Researcher: The target is a CheW-like domain-containing protein from Jeotgalibaca.

Target sequence: MEQFILFEANTQKIALPIQVVERIIEFDKGIAIPDTSDYLMGLHRYNDENLVLIDMNMRLFKTPIQATEDSKIIVVDWKDKKLGLAVDQVTTVQRFESNPNQKQSDENKTKYIVETFQLNDEIILHLDVEQLFQDEASNEIMIVLAK

Starting minibinder sequence: MLSDEEKVIEKYEAFLEAWRYFDDTDDDEFYDELLSRFFALYQLASKVKGFKVITFGVKNKNGRRPLGIELEPRRRRQ

The predicted pose of the binder on its target:
């Protein structure tokens, strides 16, 4: 059994392992970054470093986050760097049994969804942040972080 | 009758107690309690205007990363 933080993006519940979470901070849209992918929401100055902010609503559902008092940024580990994931709210911490060997159909092209959980008749997506931002996305994020 | 700030302080003390027990033992049951108290404190403290809430993950020697909280009083303006 493993502990997960649960958050919402566009009403979908999503789980990340506690081990990848550095902290949760108040929402900040940051400074806009010209000529980048639509989910790169901005840059935020954080402890004398730049933090790339990812709009998780835009990344997963192609609709921009609409910030409220419940909106948060989850700072996560990614490739020896940090990313700020902007989310509609952080809902709870929950223990789940993670069974990657029970992966669904081999036709699944969405490799960043590791598995699904069920809680109170809701489906929760366990996401892998490293898989979510690999290849071209990784290169773009690294270029922005270098600035 | 406790004020909102006094309720936050009470939960903060309960969180610190759970942190100490977990840190001493690295036990699964105390880890679960710590995270439960973390989130209860986080939800309440995030809504009370008197505090800036600072969270952090702390990697420990056994490969776990419990979440901690620090509370800063907000300057004069709430």
């Amino acid at each position: 059994m493993e502990q997960f933080i649960l958050f919402e993006a566009n009403t979908q519940k999503i789980a990340l392992p506690i081990q990848v979470v550095e902290r949760i901070i108040e929402f900040d849209k940051g400074i806009a970054i010209p000529d980048t992918s639509d989910y790169l929401m901005g840059l935020h100055r954080y402890n004398d470093e730049n933090l790339v902010l990812i709009d998780m609503n835009m990344r997963l559902f192609k609709t921009p986050i609409q910030a409220t008092e419940d909106s948060k940024i989850i700072v996560v580990d990614w490739k020896d760097k940090k990313l700020g994931l902007a989310v509609d709210q952080v809902t709870t911490v929950q223990r789940f049994e993670s069974n990657p060997n029970q992966k669904q159909s081999d036709e699944n092209k969405t490799k960043y969804i590791v598995e699904t959980f069920q809680l109170n008749d809701e489906i929760i997506l366990h996401l892998d942040v490293e898989q979510l931002f690999q290849d071209e996305a990784s290169n773009e994020i690294m270029i922005v972080l270098a600035k | 009758m406790l004020s909102d700030e006094e309720k936050v302080i009470e939960k903060y003390e309960a969180f610190l107690e759970a942190w100490r027990y977990f840190d001493d033992t690295d036990d699964d049951e105390f880890y679960d309690e710590l995270l439960s108290r973390f989130f209860a404190l986080y939800q309440l403290a995030s809504k009370v205007k008197g505090f800036k809430v600072i969270t952090f993950g702390v990697k420990n020697k056994n490969g776990r990363r419990p979440l901690g909280i620090e509370l800063e009083p907000r300057r004069r303006r709430q």

Modeller: All structures and outcomes here are computed predictions, not measurements.

Researcher: Should the paired binder edits Tyr42→Phe and Gly57→Ile be avoided?

Modeller: Yes, predicted binding drops sharply. In the starting design, our template, Tyr42 on the second helix rests against target Ile24, and Gly57 on the first strand forms a backbone hydrogen bond with target Glu22. The candidate has no reliable docking position, and neither edit can be singled out.

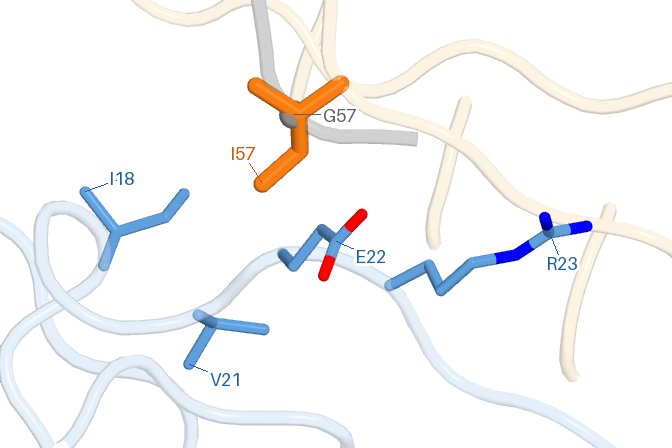
Gly57→Ile near target Val21, Glu22 and Arg23, with the old side chain gray, the new one orange and target residues blue. Only one of the repeated predictions is pictured each time, with dashes for its possible hydrogen bonds; the description keeps to bonds found in a majority of the models.

Researcher: Is Arg65→Trp predicted to improve on the template?

Modeller: No, it is a step backward. This loop arginine lies against target Gln19 and Glu22 and forms a salt bridge with Asp77. With tryptophan, the binder's placement becomes uncertain, perhaps because a rigid, neutral ring poorly suits that acidic patch.

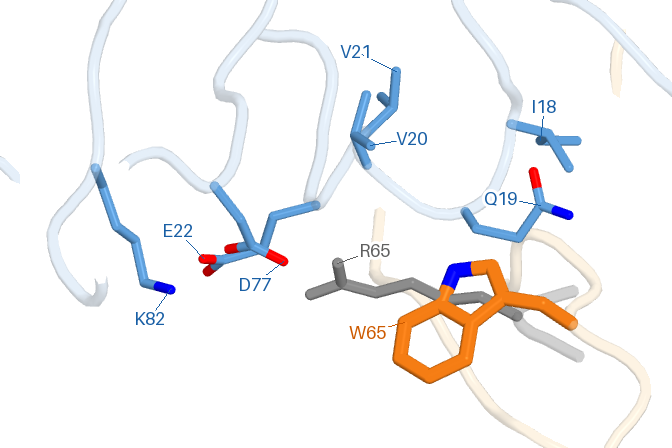
Arg65→Trp near target Gln19, Glu22 and Asp77.

Researcher: Is Ser46→Asp likely to gain or lose affinity?

Modeller: It is likely to gain. On the second helix, serine only grazes target Lys72, whereas aspartate forms a salt bridge with it, plausibly explaining the benefit. This candidate becomes the template.

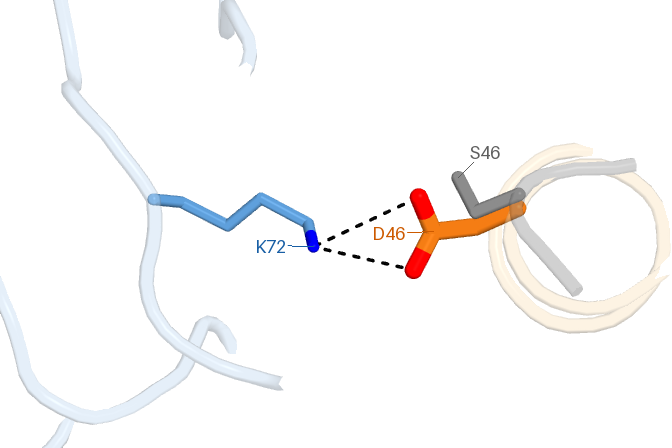
Ser46→Asp beside target Lys72.

Researcher: Should Gly57→Ile on its own be avoided?

Modeller: Yes, modelled binding falls steeply, and no convincing complex emerges even with Tyr42 intact. Glycine probably lets the binder's backbone approach target Glu22 where a branched side chain would not fit.

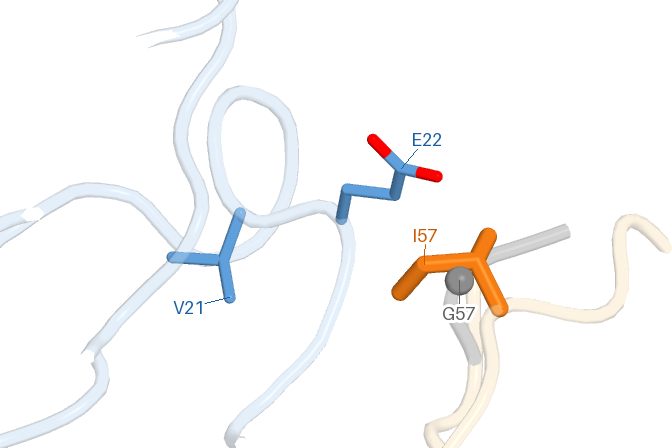
Gly57→Ile near target Val21 and Glu22.

Researcher: Is Phe56→Leu expected to improve on the template?

Modeller: No, it is much worse. This first-strand phenylalanine only brushes target Glu22 and Arg23, yet leucine leaves the docking unresolved. Such light contacts don't explain the loss; the ring may support the binder's own fold.

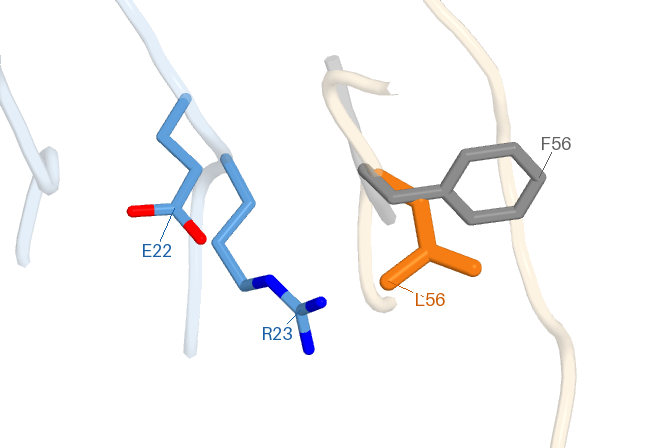
Phe56→Leu near target Glu22 and Arg23.

Researcher: Assess whether Tyr21→Ala with Thr55→Ala is likely to gain or lose affinity.

Modeller: A large gain is predicted. Position 21, on the first helix, has no lasting target contact either way. On the first strand, Thr55 hydrogen-bonds to the backbone of target Ile24; Ala55 bonds to it backbone to backbone and nestles against it. Binder Ile54 and Phe56 now lean on target Arg23, while Phe39 loses target Val90, Tyr42 loses target Ile24, and Asp46 nears the like-charged target Asp70. The strand may seat better, but neither edit can take sole credit. Both enter the template.

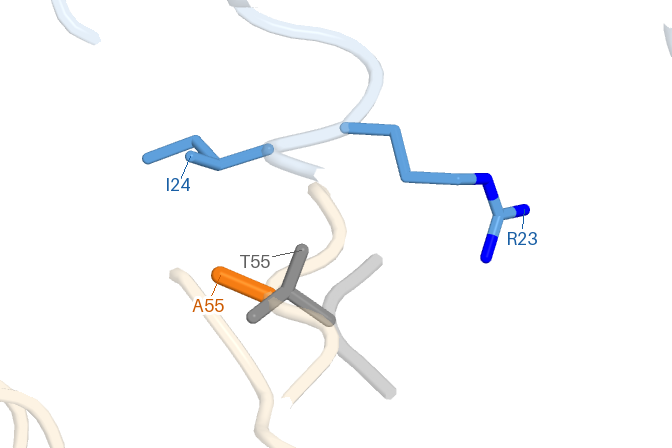
Thr55→Ala near target Arg23 and Ile24.

Researcher: Should Phe56→Leu be avoided in this new template?

Modeller: Yes, predicted binding again drops sharply. Both side chains rest on target Arg23, so the contacts offer no explanation. A structural role for the ring would fit both results.

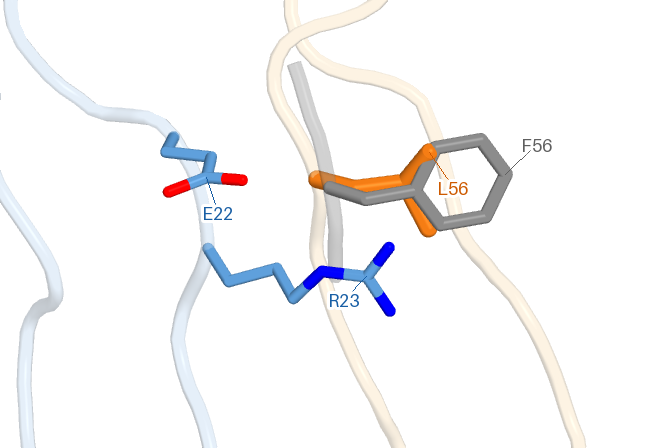
Phe56→Leu near target Glu22 and Arg23.

Researcher: Is Phe39→Ile predicted to beat the template?

Modeller: Yes, it is an improvement. This second-helix position shifts from target Thr91 and Thr92 to Thr92 and Val93. Binder Gln43 gains hydrogen bonds to the backbone of target Val90 and Thr91, and Leu67 reaches target Val21. The smaller hydrophobic side chain may let the helix settle closer. Ile39 joins the template.

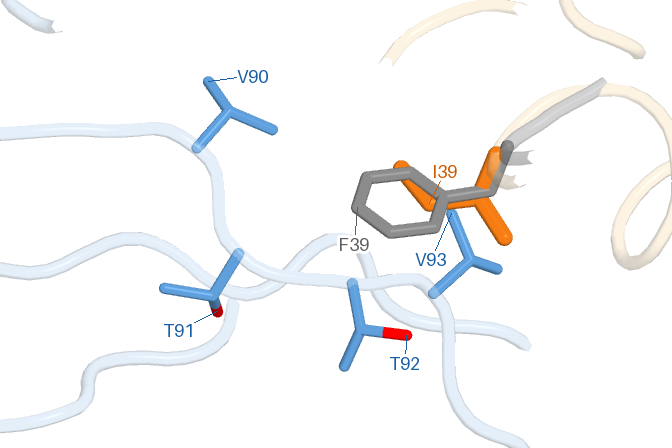
Phe39→Ile beside target Val90, Thr91, Thr92 and Val93.

Researcher: Is Arg65→Leu likely to gain or lose affinity?

Modeller: It is likely to lose a great deal. Arginine now hydrogen-bonds to the backbone of target Gln19 and Val21, lies along both and Glu22, and pairs with Asp77. Leucine, with neither charge nor side-chain donors, only touches Gln19. The binder's Tyr31, Gln43 and Leu67 also lose contacts, suggesting that arginine anchors the wider interface.

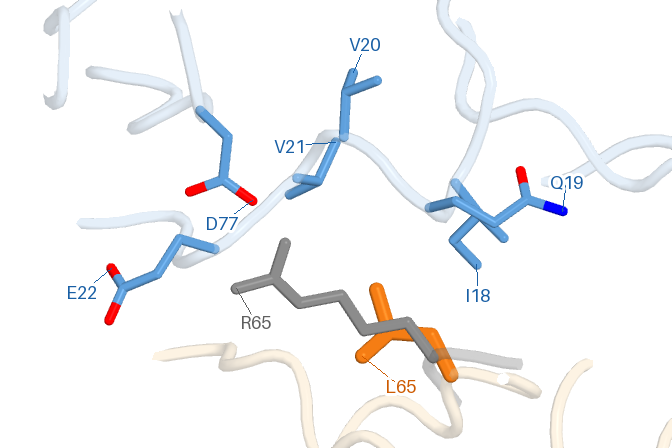
Arg65→Leu near target Gln19, Val21, Glu22 and Asp77.

Researcher: Should Ile9→Ala be avoided?

Modeller: Not necessarily; it is predicted to be neutral. Neither residue holds a target contact from this first-helix position. Binder Gln43 loses its bond to target Val90 at no evident cost. The template keeps Ile9.

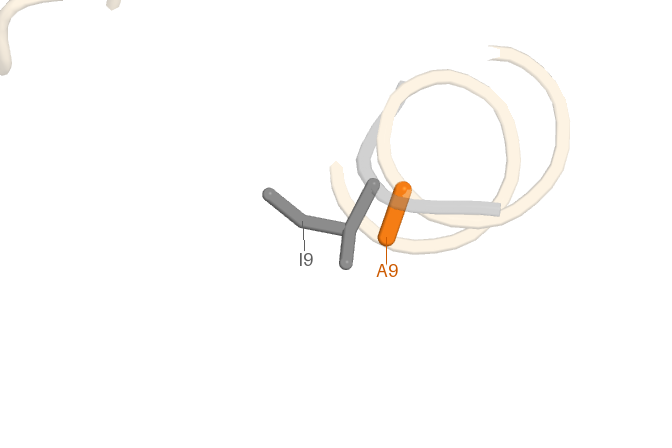
Ile9→Ala, with no target residue close enough to draw.

Researcher: Is Leu35→Ser expected to improve on the template?

Modeller: No, they are roughly equal. Leucine on the second helix touches target Gln3 and Val93. Serine keeps Val93 and hydrogen-bonds to Gln3, while binder Asp28 gains a salt bridge with target Arg95. Polar contacts may offset the lost bulk. Leu35 stays.

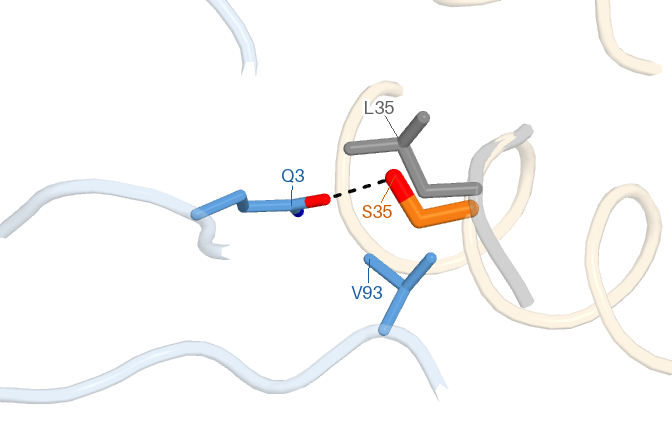
Leu35→Ser near target Gln3 and Val93.

Researcher: Assess the likely effect of Asp46→Thr on affinity.

Modeller: Affinity probably holds. Threonine rests against target Lys72, giving up the salt bridge but also the like-charge encounter with target Asp70. Those changes may cancel, so a charge seems optional here. Asp46 remains.

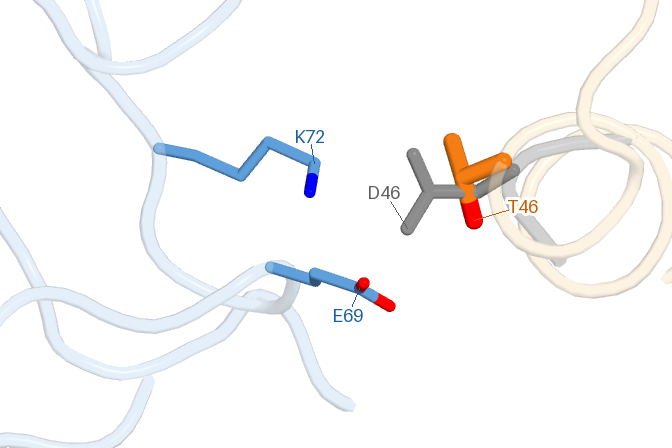
Asp46→Thr near target Glu69 and Lys72.

Researcher: Should Arg65→Val be avoided?

Modeller: Yes, computed binding falls heavily. Valine touches target Ile18 and Gln19 but loses arginine's hydrogen bonds and its bridge to target Asp77. Binder Leu35 picks up target Ile18, while Gln43 and Leu67 lose contacts. As with tryptophan and leucine, hydrophobic contact seems a poor substitute for a long, charged donor.

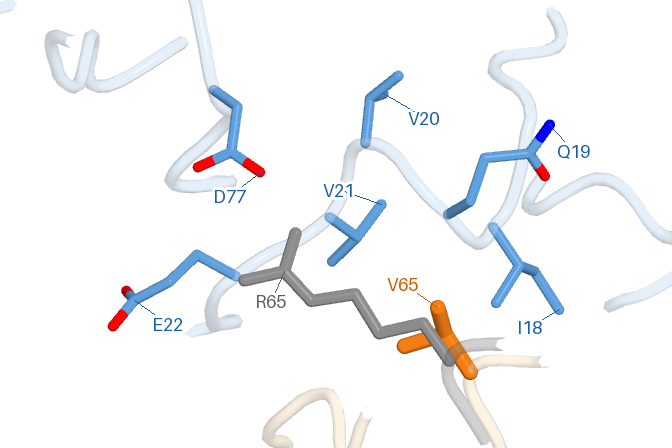
Arg65→Val near target Ile18, Gln19 and Asp77.

Researcher: Is Ala55→Val predicted to improve on the template?

Modeller: No, it is a setback. Valine keeps both the backbone bond and the packing with target Ile24, but binder Asp32, Ile39 and Gln43 lose contacts with target Gln3, Thr92 and Val90, respectively. Gln43 gains a bond to target Thr92. A branched side chain here may nudge the second helix out of place.

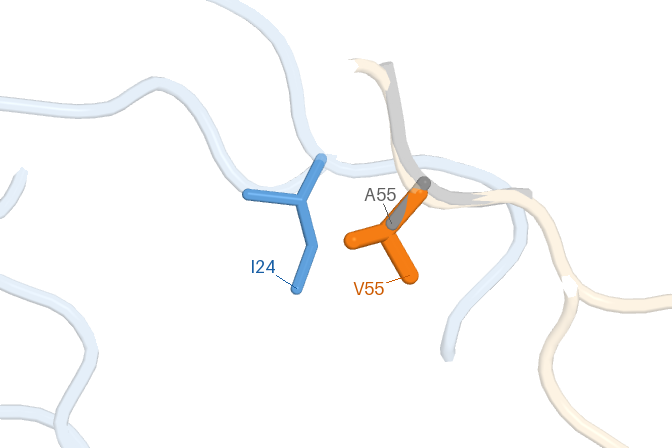
Ala55→Val beside target Ile24.

Researcher: Is Ile54→Val likely to gain or lose affinity?

Modeller: Likely neither. Both strand-friendly residues lie against target Arg23, so the extra carbon appears dispensable. The template is unchanged.

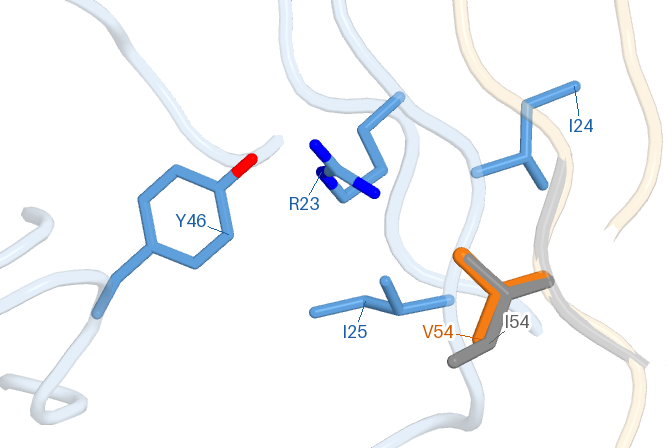
Ile54→Val near target Arg23, Ile24, Ile25 and Tyr46.

Researcher: Should Asp28→Gln be avoided?

Modeller: Not necessarily; predicted binding is about the same. This second-helix aspartate only skims target Arg95, so there seems little to lose when glutamine makes no stable contact. Binder Tyr42 regains target Ile24, and Lys52 loses target Glu26. Asp28 stays.

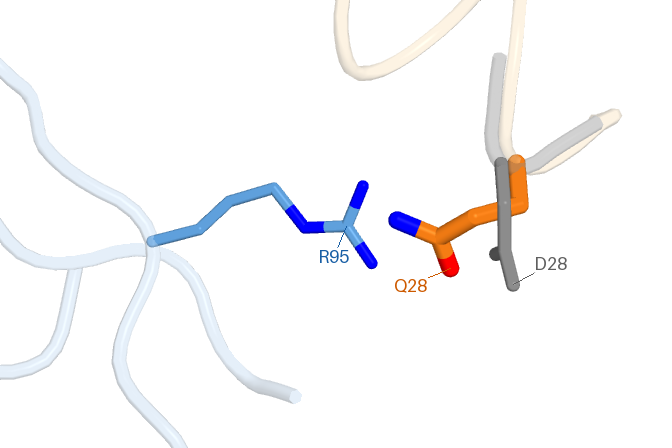
Asp28→Gln near target Arg95.

Researcher: Which design is best overall?

Modeller: The template carrying Tyr21→Ala, Phe39→Ile, Ser46→Asp and Thr55→Ala. It is predicted to bind far better than the start, with a confidently modelled interface.

Final sequence: MLSDEEKVIEKYEAFLEAWRAFDDTDDDEFYDELLSRFIALYQLADKVKGFKVIAFGVKNKNGRRPLGIELEPRRRRQ

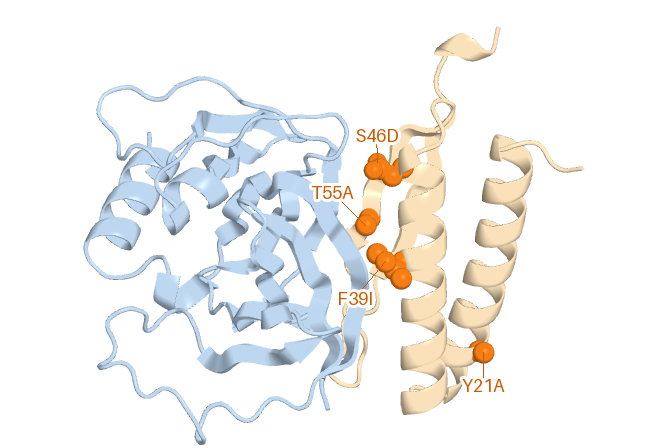
The whole final complex, with the target pale blue, the binder pale orange and side chains that differ from the start as orange spheres.

Researcher: What does this target want from a binder?

Modeller: The predictions favor a strand bonded backbone to backbone with target Glu22 and Ile24, with a small alanine at binder position 55, phenylalanine at 56 and glycine at 57. Beside it, they favor loop Arg65, which reaches target Asp77 and the backbone of Gln19 and Val21.

On the second helix, they favor isoleucine over phenylalanine at 39, against target Thr92 and Val93, with Gln43 bonding to the neighbouring target backbone. Aspartate or threonine at 46 suits target Lys72. Binder positions 9, 28, 35 and 54 each tolerate the one substitution tried.

They argue against branched side chains at 55 or 57, leucine at 56, and hydrophobic replacements for Arg65.